The target is the Por secretion system C-terminal sorting domain-containing protein from Catalinimonas alkaloidigena.

Target sequence: MIMQLMKKIIHIFIVSLFAFGMWGEAAAVRAQDRGEVSLRRDERSVSSVQSGVHIYPNPIVGKAVIEYTLAPEVREAKVMIFNILGNLTKEIALSQYDTKVDLPANELSAGVYFYSLYLDGVRQDTKRLVVK

Starting binder: SRAEEIVKLIFKEIAKEAKKNSESKDEDGFNDRDKVLMVETLLEYLAEKLDGEAAEQVKEILELFKKYAEEFLENGPESIFGEDFFNQ

Backbone model:
């Protein structure tokens, strides 16, 4: 569903910008994202001691770590990572016995991603992730 | 303006997707705040990858999108179905 939304937005831009001439060369998005998204800001985590997740460093250069806290009643937890179009690219199970797990970032192409913590099948907040 | 019309279309698409989500409740659905973040991120990506007039148009759209995103999130989809959403 989200992937169809993102594609529709891209279609809106293609149609709208094309109507004013061809914006020079067709800048087809190649998925080869070498630039970084310069939106810096992030957020003020509402430091709840319930459950949360954070991936660092962000941007990722080389190795990365998923750091998390799970409330005691959580039975299953995972992080799902989506590409900029909203396609699932990676799913990492989280253990109640740990607070950190390595992210195999070498398996992710450079680009912009989103990730969400899932607790017992319920998605929590979504955050941005940049891989270089 | 044209940028306002495009932003209006973007929010209409987000609202359409949110309506689908409310029918399914959390199954495969991102909430409205997530959708706004993801669309904002896509706009920023496009603004960086494009150049010339296209990049400037996307940047204008991005600014308007960010300006009205708070209103959309606080007041819900009804705020964009009224033509007053962009009239303040």
């Amino acid at each position: 569903m989200i992937m169809q939304l993102m594609k529709k937005i891209i279609h809106i831009f293609i149609v709208s910008l094309f109507a004013f001439g061809m914006w020079g060369e067709a800048a087809a998005v190649r998925a080869q994202d070498r630039g970084e998204v310069s939106l810096r800001r992030d957020e003020r985590s509402v430091s709840s001691v319930q459950s949360g997740v954070h991936i660092y460093p962000n941007p990722i250069v080389g190795k990365a770590v998923i750091e998390y806290t799970l409330a005691p009643e959580v039975r299953e937890a995972k992080v799902m990572i989506f590409n900029i179009l909203g396609n699932l690219t990676k799913e990492i199970a989280l253990s109640q016995y740990d607070t950190k797990v390595d992210l195999p970032a070498n398996e992710l192409s450079a680009g912009v991603y989103f990730y969400s913590l899932y607790l017992d099948g319920v998605r929590q907040d979504t955050k941005r992730l940049v891989v270089k | 303006s044209r940028a306002e019309e495009i932003v209006k279309l973007i929010f209409k698409e987000i609202a359409k997707e949110a309506k689908k989500n409310s029918e399914s409740k959390d199954e495969d659905g991102f909430n409205d705040r997530d959708k706004v973040l993801m669309v904002e991120t896509l706009l920023e990506y496009l603004a960086e990858k494009l150049d010339g007039e296209a990049a400037e148009q996307v940047k204008e759209i991005l600014e308007l999108f960010k300006k009205y995103a708070e209103e959309f999130l606080e007041n819900g989809p009804e705020s964009i179905f009224g033509e007053d959403f962009f009239n303040q």

Binding has not been measured: every structure and effect described here is a computational prediction.

## Design 1: Position 9

We mutate Leu9 to Tyr in the binder's first helix, where the leucine only grazes the target's Ile12. Honestly, the prediction looks like a wash. The ring rests against Ile12, and in a shifted pose the binder's Glu13 meets the target's Leu5, but neither contact pays off. The parent sequence stays.

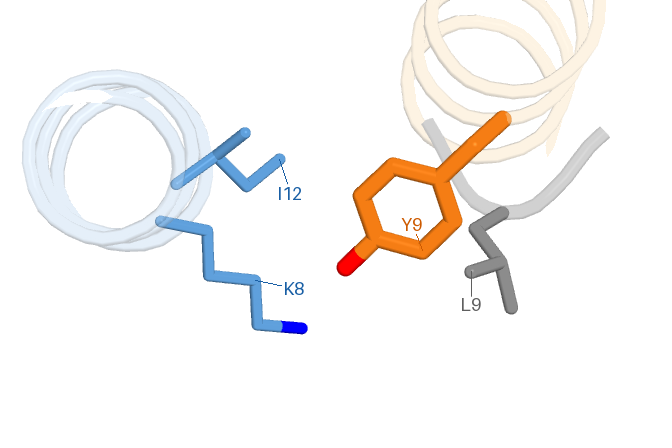
Leu9 to Tyr beside Lys8 and Ile12, with the old side chain gray, the new one orange and target residues blue. In every panel, a dashed line is a polar contact in that particular model; the text goes by what most predictions agree on, which may be fewer bonds.

## Design 2: Positions 14, 35, 42 and 45

The mutations are Ile14 to Val, Lys35 to Glu, Leu42 to Phe and Tyr45 to Met. Ile14 and Lys35 lean on the target's Leu5, Leu42 sits among its Met6, Ile9, Ile10 and Ile84, and Tyr45 also touches Ile84.

Think of this set as a major downgrade to predicted binding. No reliable pose emerges. Phenylalanine may crowd the leucine's greasy niche, but any of the mutations could be responsible.

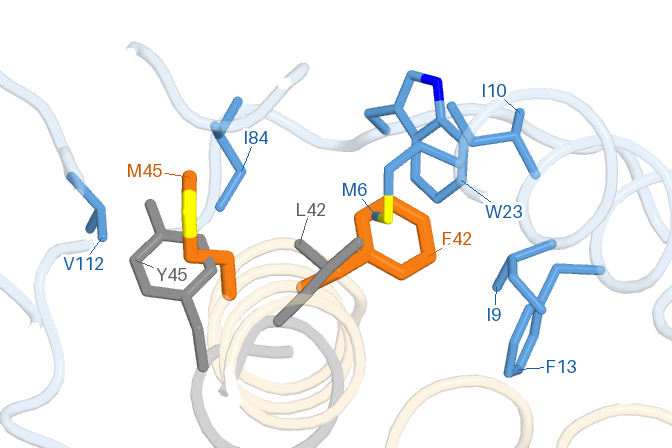
Leu42 to Phe and Tyr45 to Met near the target's Met6, Ile9, Ile10 and Ile84.

## Design 3: Positions 13, 38 and 43

Here we change Glu13 to Lys, Met38 to Val and Leu43 to Trp. Glu13 brushes the target's Leu5, Lys8 and Ile12, Met38 nestles against its Ile2, Met6 and Phe114, and Leu43 meets its Phe13.

It would seem that these leave predicted affinity far lower, with no trustworthy placement for the binder. Charge repulsion, lost reach and extra bulk are all plausible causes.

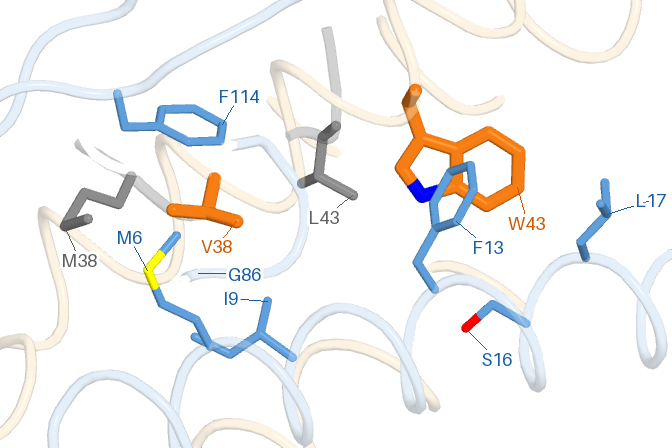
Met38 to Val and Leu43 to Trp with the target's Met6, Phe13 and Phe114.

## Design 4: Position 30

Phe30 to Tyr adds a hydroxyl to a binder loop residue lying against the target's Ile2, Phe82 and Arg123. The mutant looks like a step backward in the prediction. The pose shifts, and tyrosine keeps Ile2 and Arg123 but loses Phe82. A polar tip probably suits this largely oily spot less well.

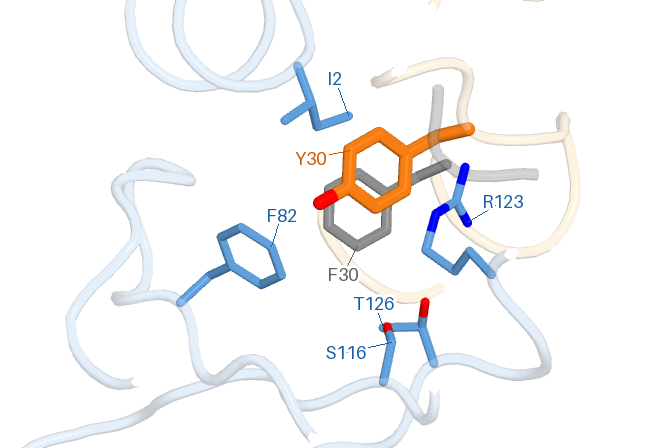
Phe30 to Tyr among the target's Ile2, Phe82 and Arg123.

## Design 5: Positions 38, 41 and 49

The binder's second helix takes Met38 to Leu, Thr41 to Gln and Lys49 to Tyr. Met38 and Thr41 both touch the target's Phe114, and Thr41 also hydrogen bonds to its Arg128. Lys49 has no stable partner.

Think of the trio as a steep drop in expected binding. The complex cannot be modelled with confidence. Reshaping the side chains around Phe114 may be the trouble, though nothing separates the mutations.

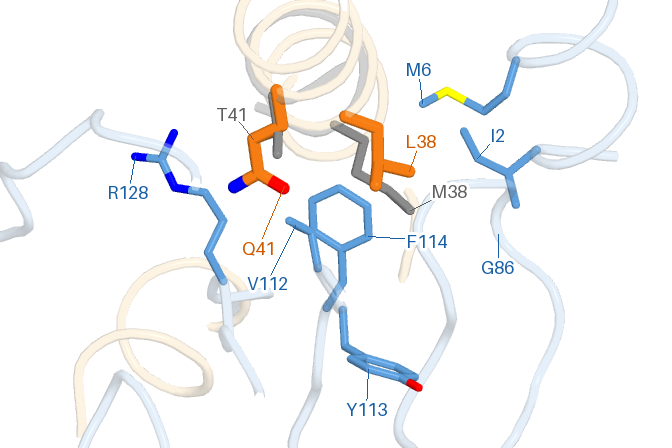
Met38 to Leu and Thr41 to Gln, overlaid on the parent's pose near the target's Met6, Phe114 and Arg128.

## Design 6: Positions 28, 30 and 42

We combine Asp28 to Tyr, Phe30 to Glu and Leu42 to Phe. Asp28 skims the target's Arg123, while Phe30 and Leu42 occupy the hydrophobic sites by its Phe82 and Met6, respectively.

Predicted affinity would seem to end up much lower, and no convincing pose appears. A charge in place of Phe30's ring could be costly, as could bulk at position 42.

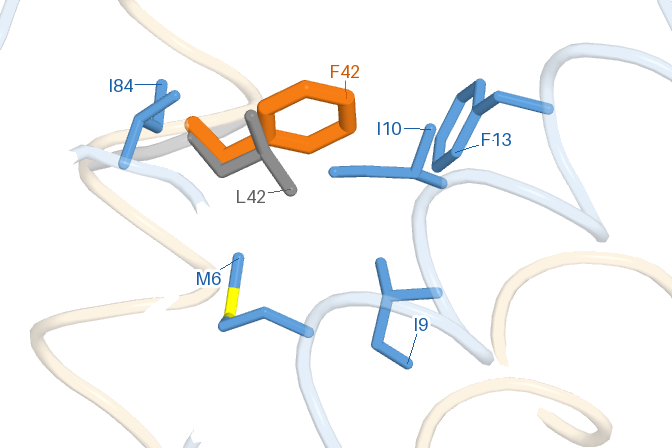
Leu42 to Phe amid the target's Met6, Ile9, Ile10 and Ile84.

## Design 7: Position 57

Gln57 to Val alters the binder's third helix, where glutamine lightly touches the target's Leu17 and Phe20. Honestly, computed binding looks about the same. The pose moves, valine finds the target's Met22, and the binder's Leu9 settles against the target's Ile12. These contacts may be too peripheral to matter, and the mutation is dropped.

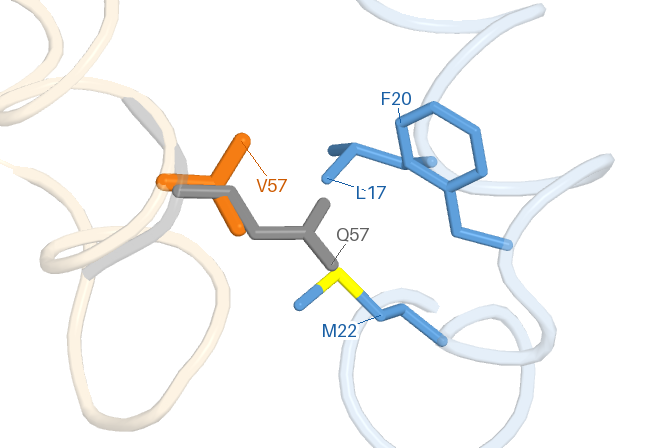
Gln57 to Val near the target's Leu17, Phe20 and Met22.

## Design 8: Positions 2, 30, 34 and 58

This design has Arg2 to Gly, Phe30 to Trp, Asp34 to Asn and Val58 to Leu. On the target, Arg2 touches Phe20, Phe30 sits by Ile2, Phe82 and Arg123, Asp34 hydrogen bonds to Thr126's side chain and backbone, and Val58 meets Phe13.

Count this as a large predicted downgrade, with no dependable pose. Tryptophan may be oversized, or asparagine may accept hydrogen bonds less well than aspartate, but the cause is unresolved.

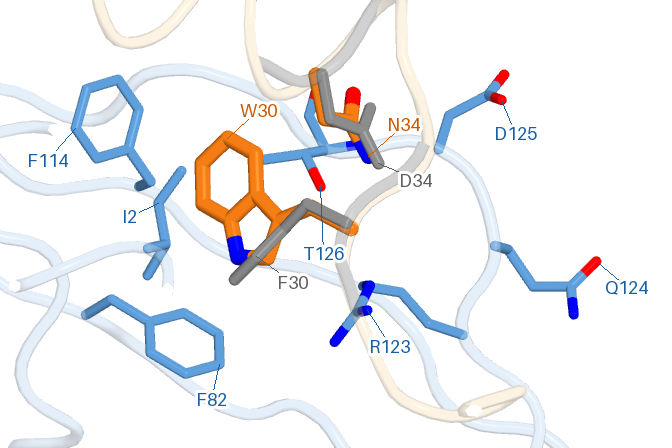
Phe30 to Trp and Asp34 to Asn, laid onto the parent's pose by the target's Phe82, Arg123 and Thr126.

## Design 9: Positions 17, 39 and 44

Next come Glu17 to Tyr, Val39 to Phe and Glu44 to Thr. Glu17 grazes the target's Met1 and Leu5, Val39 rests on its Ile9, and Glu44 forms a salt bridge with its Arg128.

It would seem that modelled affinity falls sharply, and the binder's position becomes uncertain. Threonine cannot supply the salt bridge, and either new ring might crowd the target's helix.

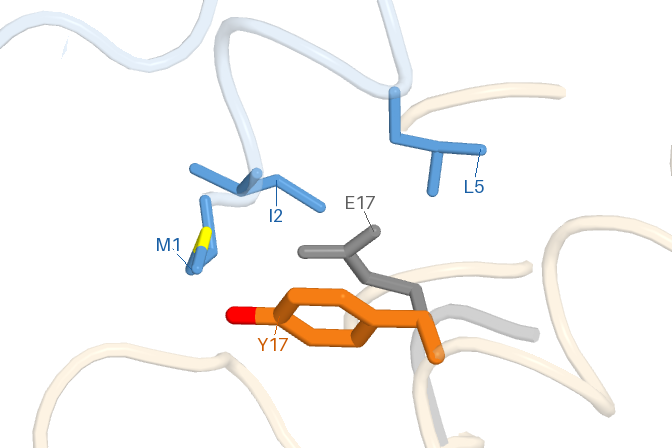
Glu17 to Tyr, superimposed on the parent's pose beside the target's Met1, Ile2 and Leu5.

## Design 10: Positions 30, 34, 37 and 42

The mutations are Phe30 to Gln, Asp34 to Lys, Leu37 to Val and Leu42 to Phe. In the parent sequence, these residues contact the target's Phe82, Thr126, Arg128 and Met6, respectively, among others.

Honestly, this mutant looks like a big step backward in the prediction, which yields no credible pose. Every design with Phe42 so far has fared this way, but always alongside other mutations, so crowding there remains a suspicion.

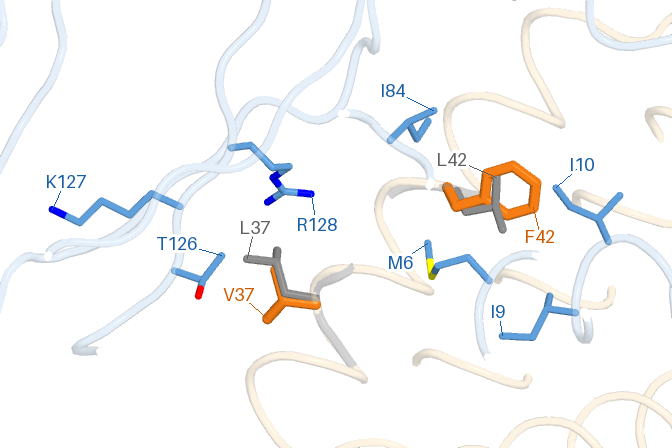
Leu42 to Phe and Leu37 to Val, placed on the parent's pose with the target's Met6, Ile9, Thr126 and Arg128.

## Design 11: Position 38

Now Met38 to Val stands alone. The methionine reaches between the target's Ile2, Met6 and Phe114, linking a helix to a strand.

Think of it as a severe downgrade to predicted binding. No well-defined pose survives, so this mutation could by itself account for Design 3. Short, branched valine probably cannot fill a space that long, flexible methionine can.

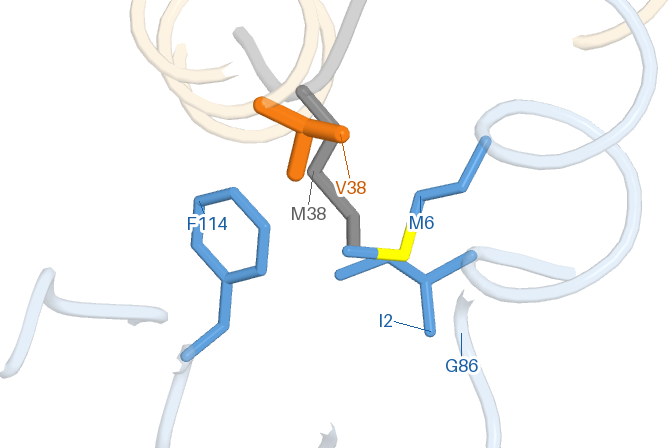
Met38 to Val between the target's Ile2, Met6 and Phe114.

## Design 12: Position 29

Gly29 to Ala adds a methyl group to the binder's loop, whose backbone here hydrogen bonds to the target's Arg123. It would seem that this leaves predicted affinity higher.

The hydrogen bond persists, the pose shifts, and the binder's Leu9 closes on the target's Ile12. That contact also appeared in Design 7 without benefit, so a stiffer loop may be the better explanation. Ala29 joins the parent sequence.

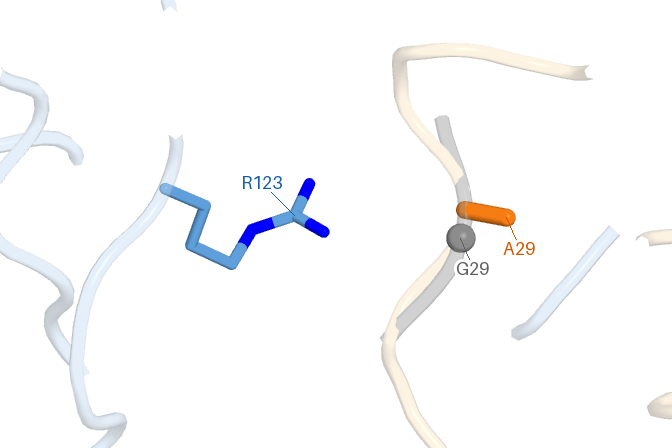
Gly29 to Ala next to the target's Arg123.

## Design 13: Positions 10, 27 and 37

We make Ile10 to Met, Glu27 to Pro and Leu37 to Phe. Ile10 touches the target's Ile9, Leu37 leans on its Arg128, and the loop residue Glu27 has no lasting contact. Honestly, the mutant looks like an improvement in predicted binding.

Met10 spans the target's Ile9, Ile12 and Phe13, while Phe37 spreads over its Phe114, Thr126, Lys127 and Arg128. Pro27 stays clear of the target but may steady the loop. Elsewhere, the binder's Ile6, Val39 and Leu43 gain hydrophobic contacts, and its Tyr45 loses one. Broader packing likely helps, though the credit cannot be divided. All three mutations enter the parent sequence.

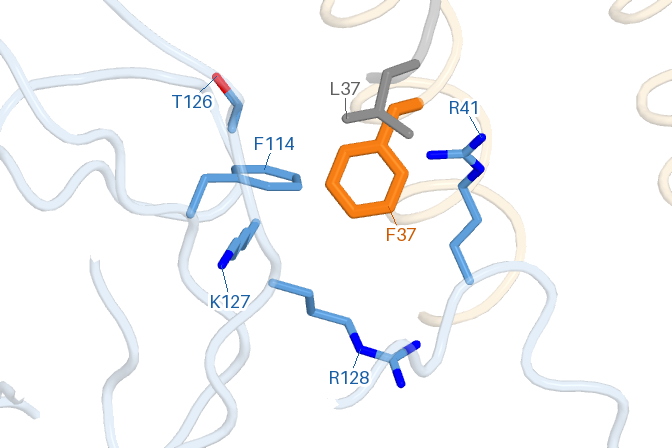
Leu37 to Phe against the target's Phe114, Thr126, Lys127 and Arg128.

## Design 14: Positions 2, 28 and 54

This design carries Arg2 to Phe, Asp28 to Gly and Ala54 to Lys. Arg2 lies against the target's Phe20, Asp28's backbone now hydrogen bonds to its Arg123, and Ala54 just reaches its Leu17. Think of the combination as a downgrade to expected binding.

Phe2 meets the target's Ser16 and Ala19, Lys54 rests on its Leu17, and Gly28's backbone switches to its Tyr118. The binder's Pro27 gains contacts with the target's Val122 and Arg123, but both Phe2 and the binder's Ile6 are now off the target's Phe20. That loss, or a looser loop, may outweigh the gains.

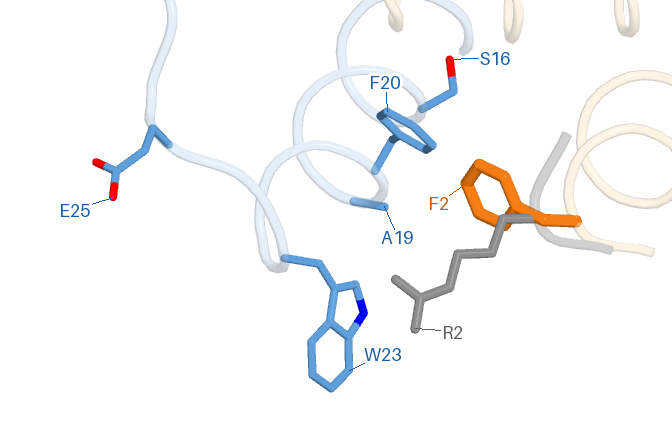
Arg2 to Phe near the target's Ser16, Ala19 and Phe20.

## Design 15: Position 28

We try Asp28 to Gly by itself, at the loop residue whose backbone bonds to the target's Arg123. Predicted affinity would seem to be lower.

Gly28 keeps that bond and adds another to the target's Tyr118, and the binder's Pro27 again engages the target's Val122 and Arg123. These contacts don't explain the decline. Glycine's flexibility, or losing a negative charge near arginine, might. The parent sequence keeps Asp28.

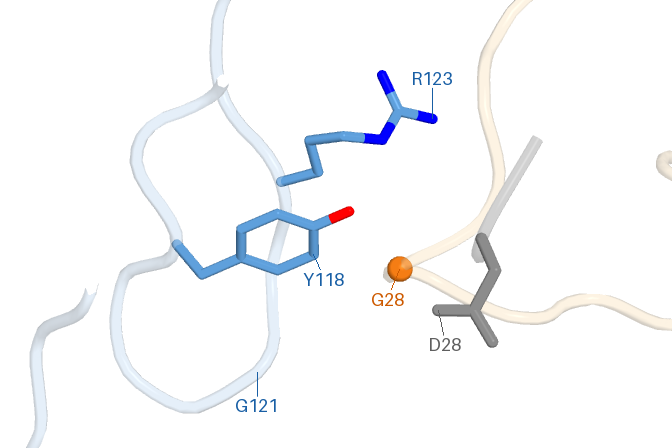
Asp28 to Gly by the target's Tyr118, Gly121 and Arg123.

## Design 16: Positions 2, 9, 54 and 58

The mutations are Arg2 to Phe, Leu9 to Ala, Ala54 to Lys and Val58 to Gly. The original residues touch the target's Phe20, Ile12, Leu17 (faintly) and Phe13, respectively. Honestly, this one looks like a step forward in the prediction.

Phe2 covers the target's Ser16, Ala19 and Phe20, Ala9 retains its Ile12, and Lys54 hydrogen bonds to the backbone of its Leu17. Gly58 largely lets go of the target's Phe13, which the binder's Ile61 picks up. The binder's Leu46 gains the target's Ile10, while its Ile6 leaves Phe20.

Smaller side chains may let the helices settle closer, though no mutation is isolated. Phe2 and Lys54 also appeared in Design 14, suggesting Gly28 held that design back. All four mutations are kept.

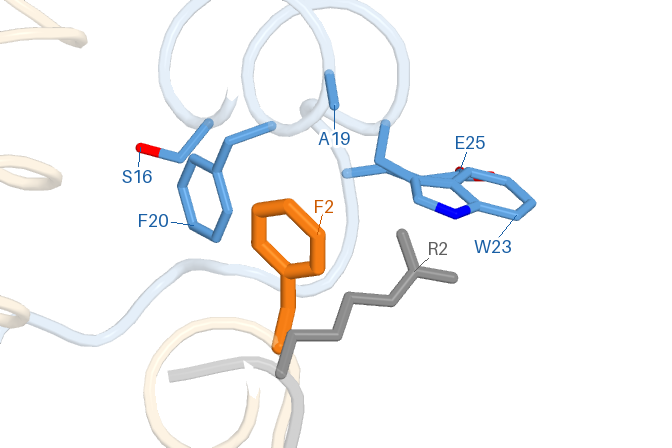
Arg2 to Phe alongside the target's Ser16, Ala19 and Phe20.

## What the target wants

Design 16 is the best overall, with a confidently modelled interface and far better predicted binding than the start.

Final binder: SFAEEIVKAMFKEIAKEAKKNSESKDPDAFNDRDKVFMVETLLEYLAEKLDGEKAEQGKEILELFKKYAEEFLENGPESIFGEDFFNQ

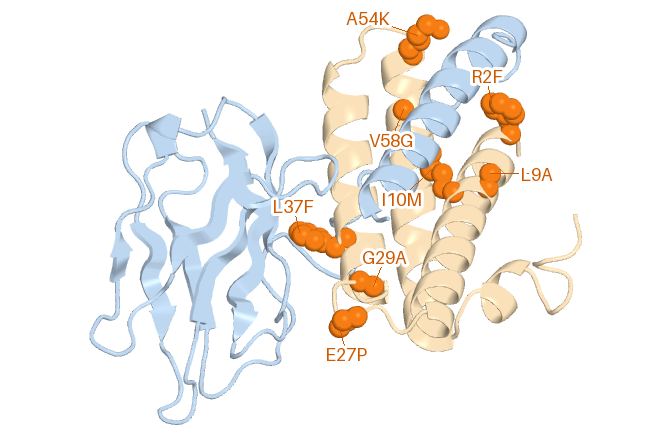
The whole final complex, with the target pale blue, the binder pale orange and mutated side chains as orange spheres.

The predictions favor a hydrophobic face along the target's helix from Ile2 to Phe20, supplied by the binder's Phe2, Met10, Val39, Leu42, Leu43 and Leu46. The best-supported choices in the binder are long, flexible Met38, bridging the target's Met6 and Phe114, and Phe30, a nonpolar ring against its Phe82.

By the target's strands, the favored design lays Phe37 over Phe114 and Arg128, with Asp34 hydrogen bonding to Thr126 and Glu44 pairing with Arg128. In the binder's loop, the predictions prefer Asp28 and Ala29 to glycine, with their backbones holding the target's Arg123.

They argue against valine at binder position 38, tyrosine at 30, glycine at 28 and, less certainly, phenylalanine at 42. Extra hydrophobic contact from position 9 or 57 alone brings no predicted gain.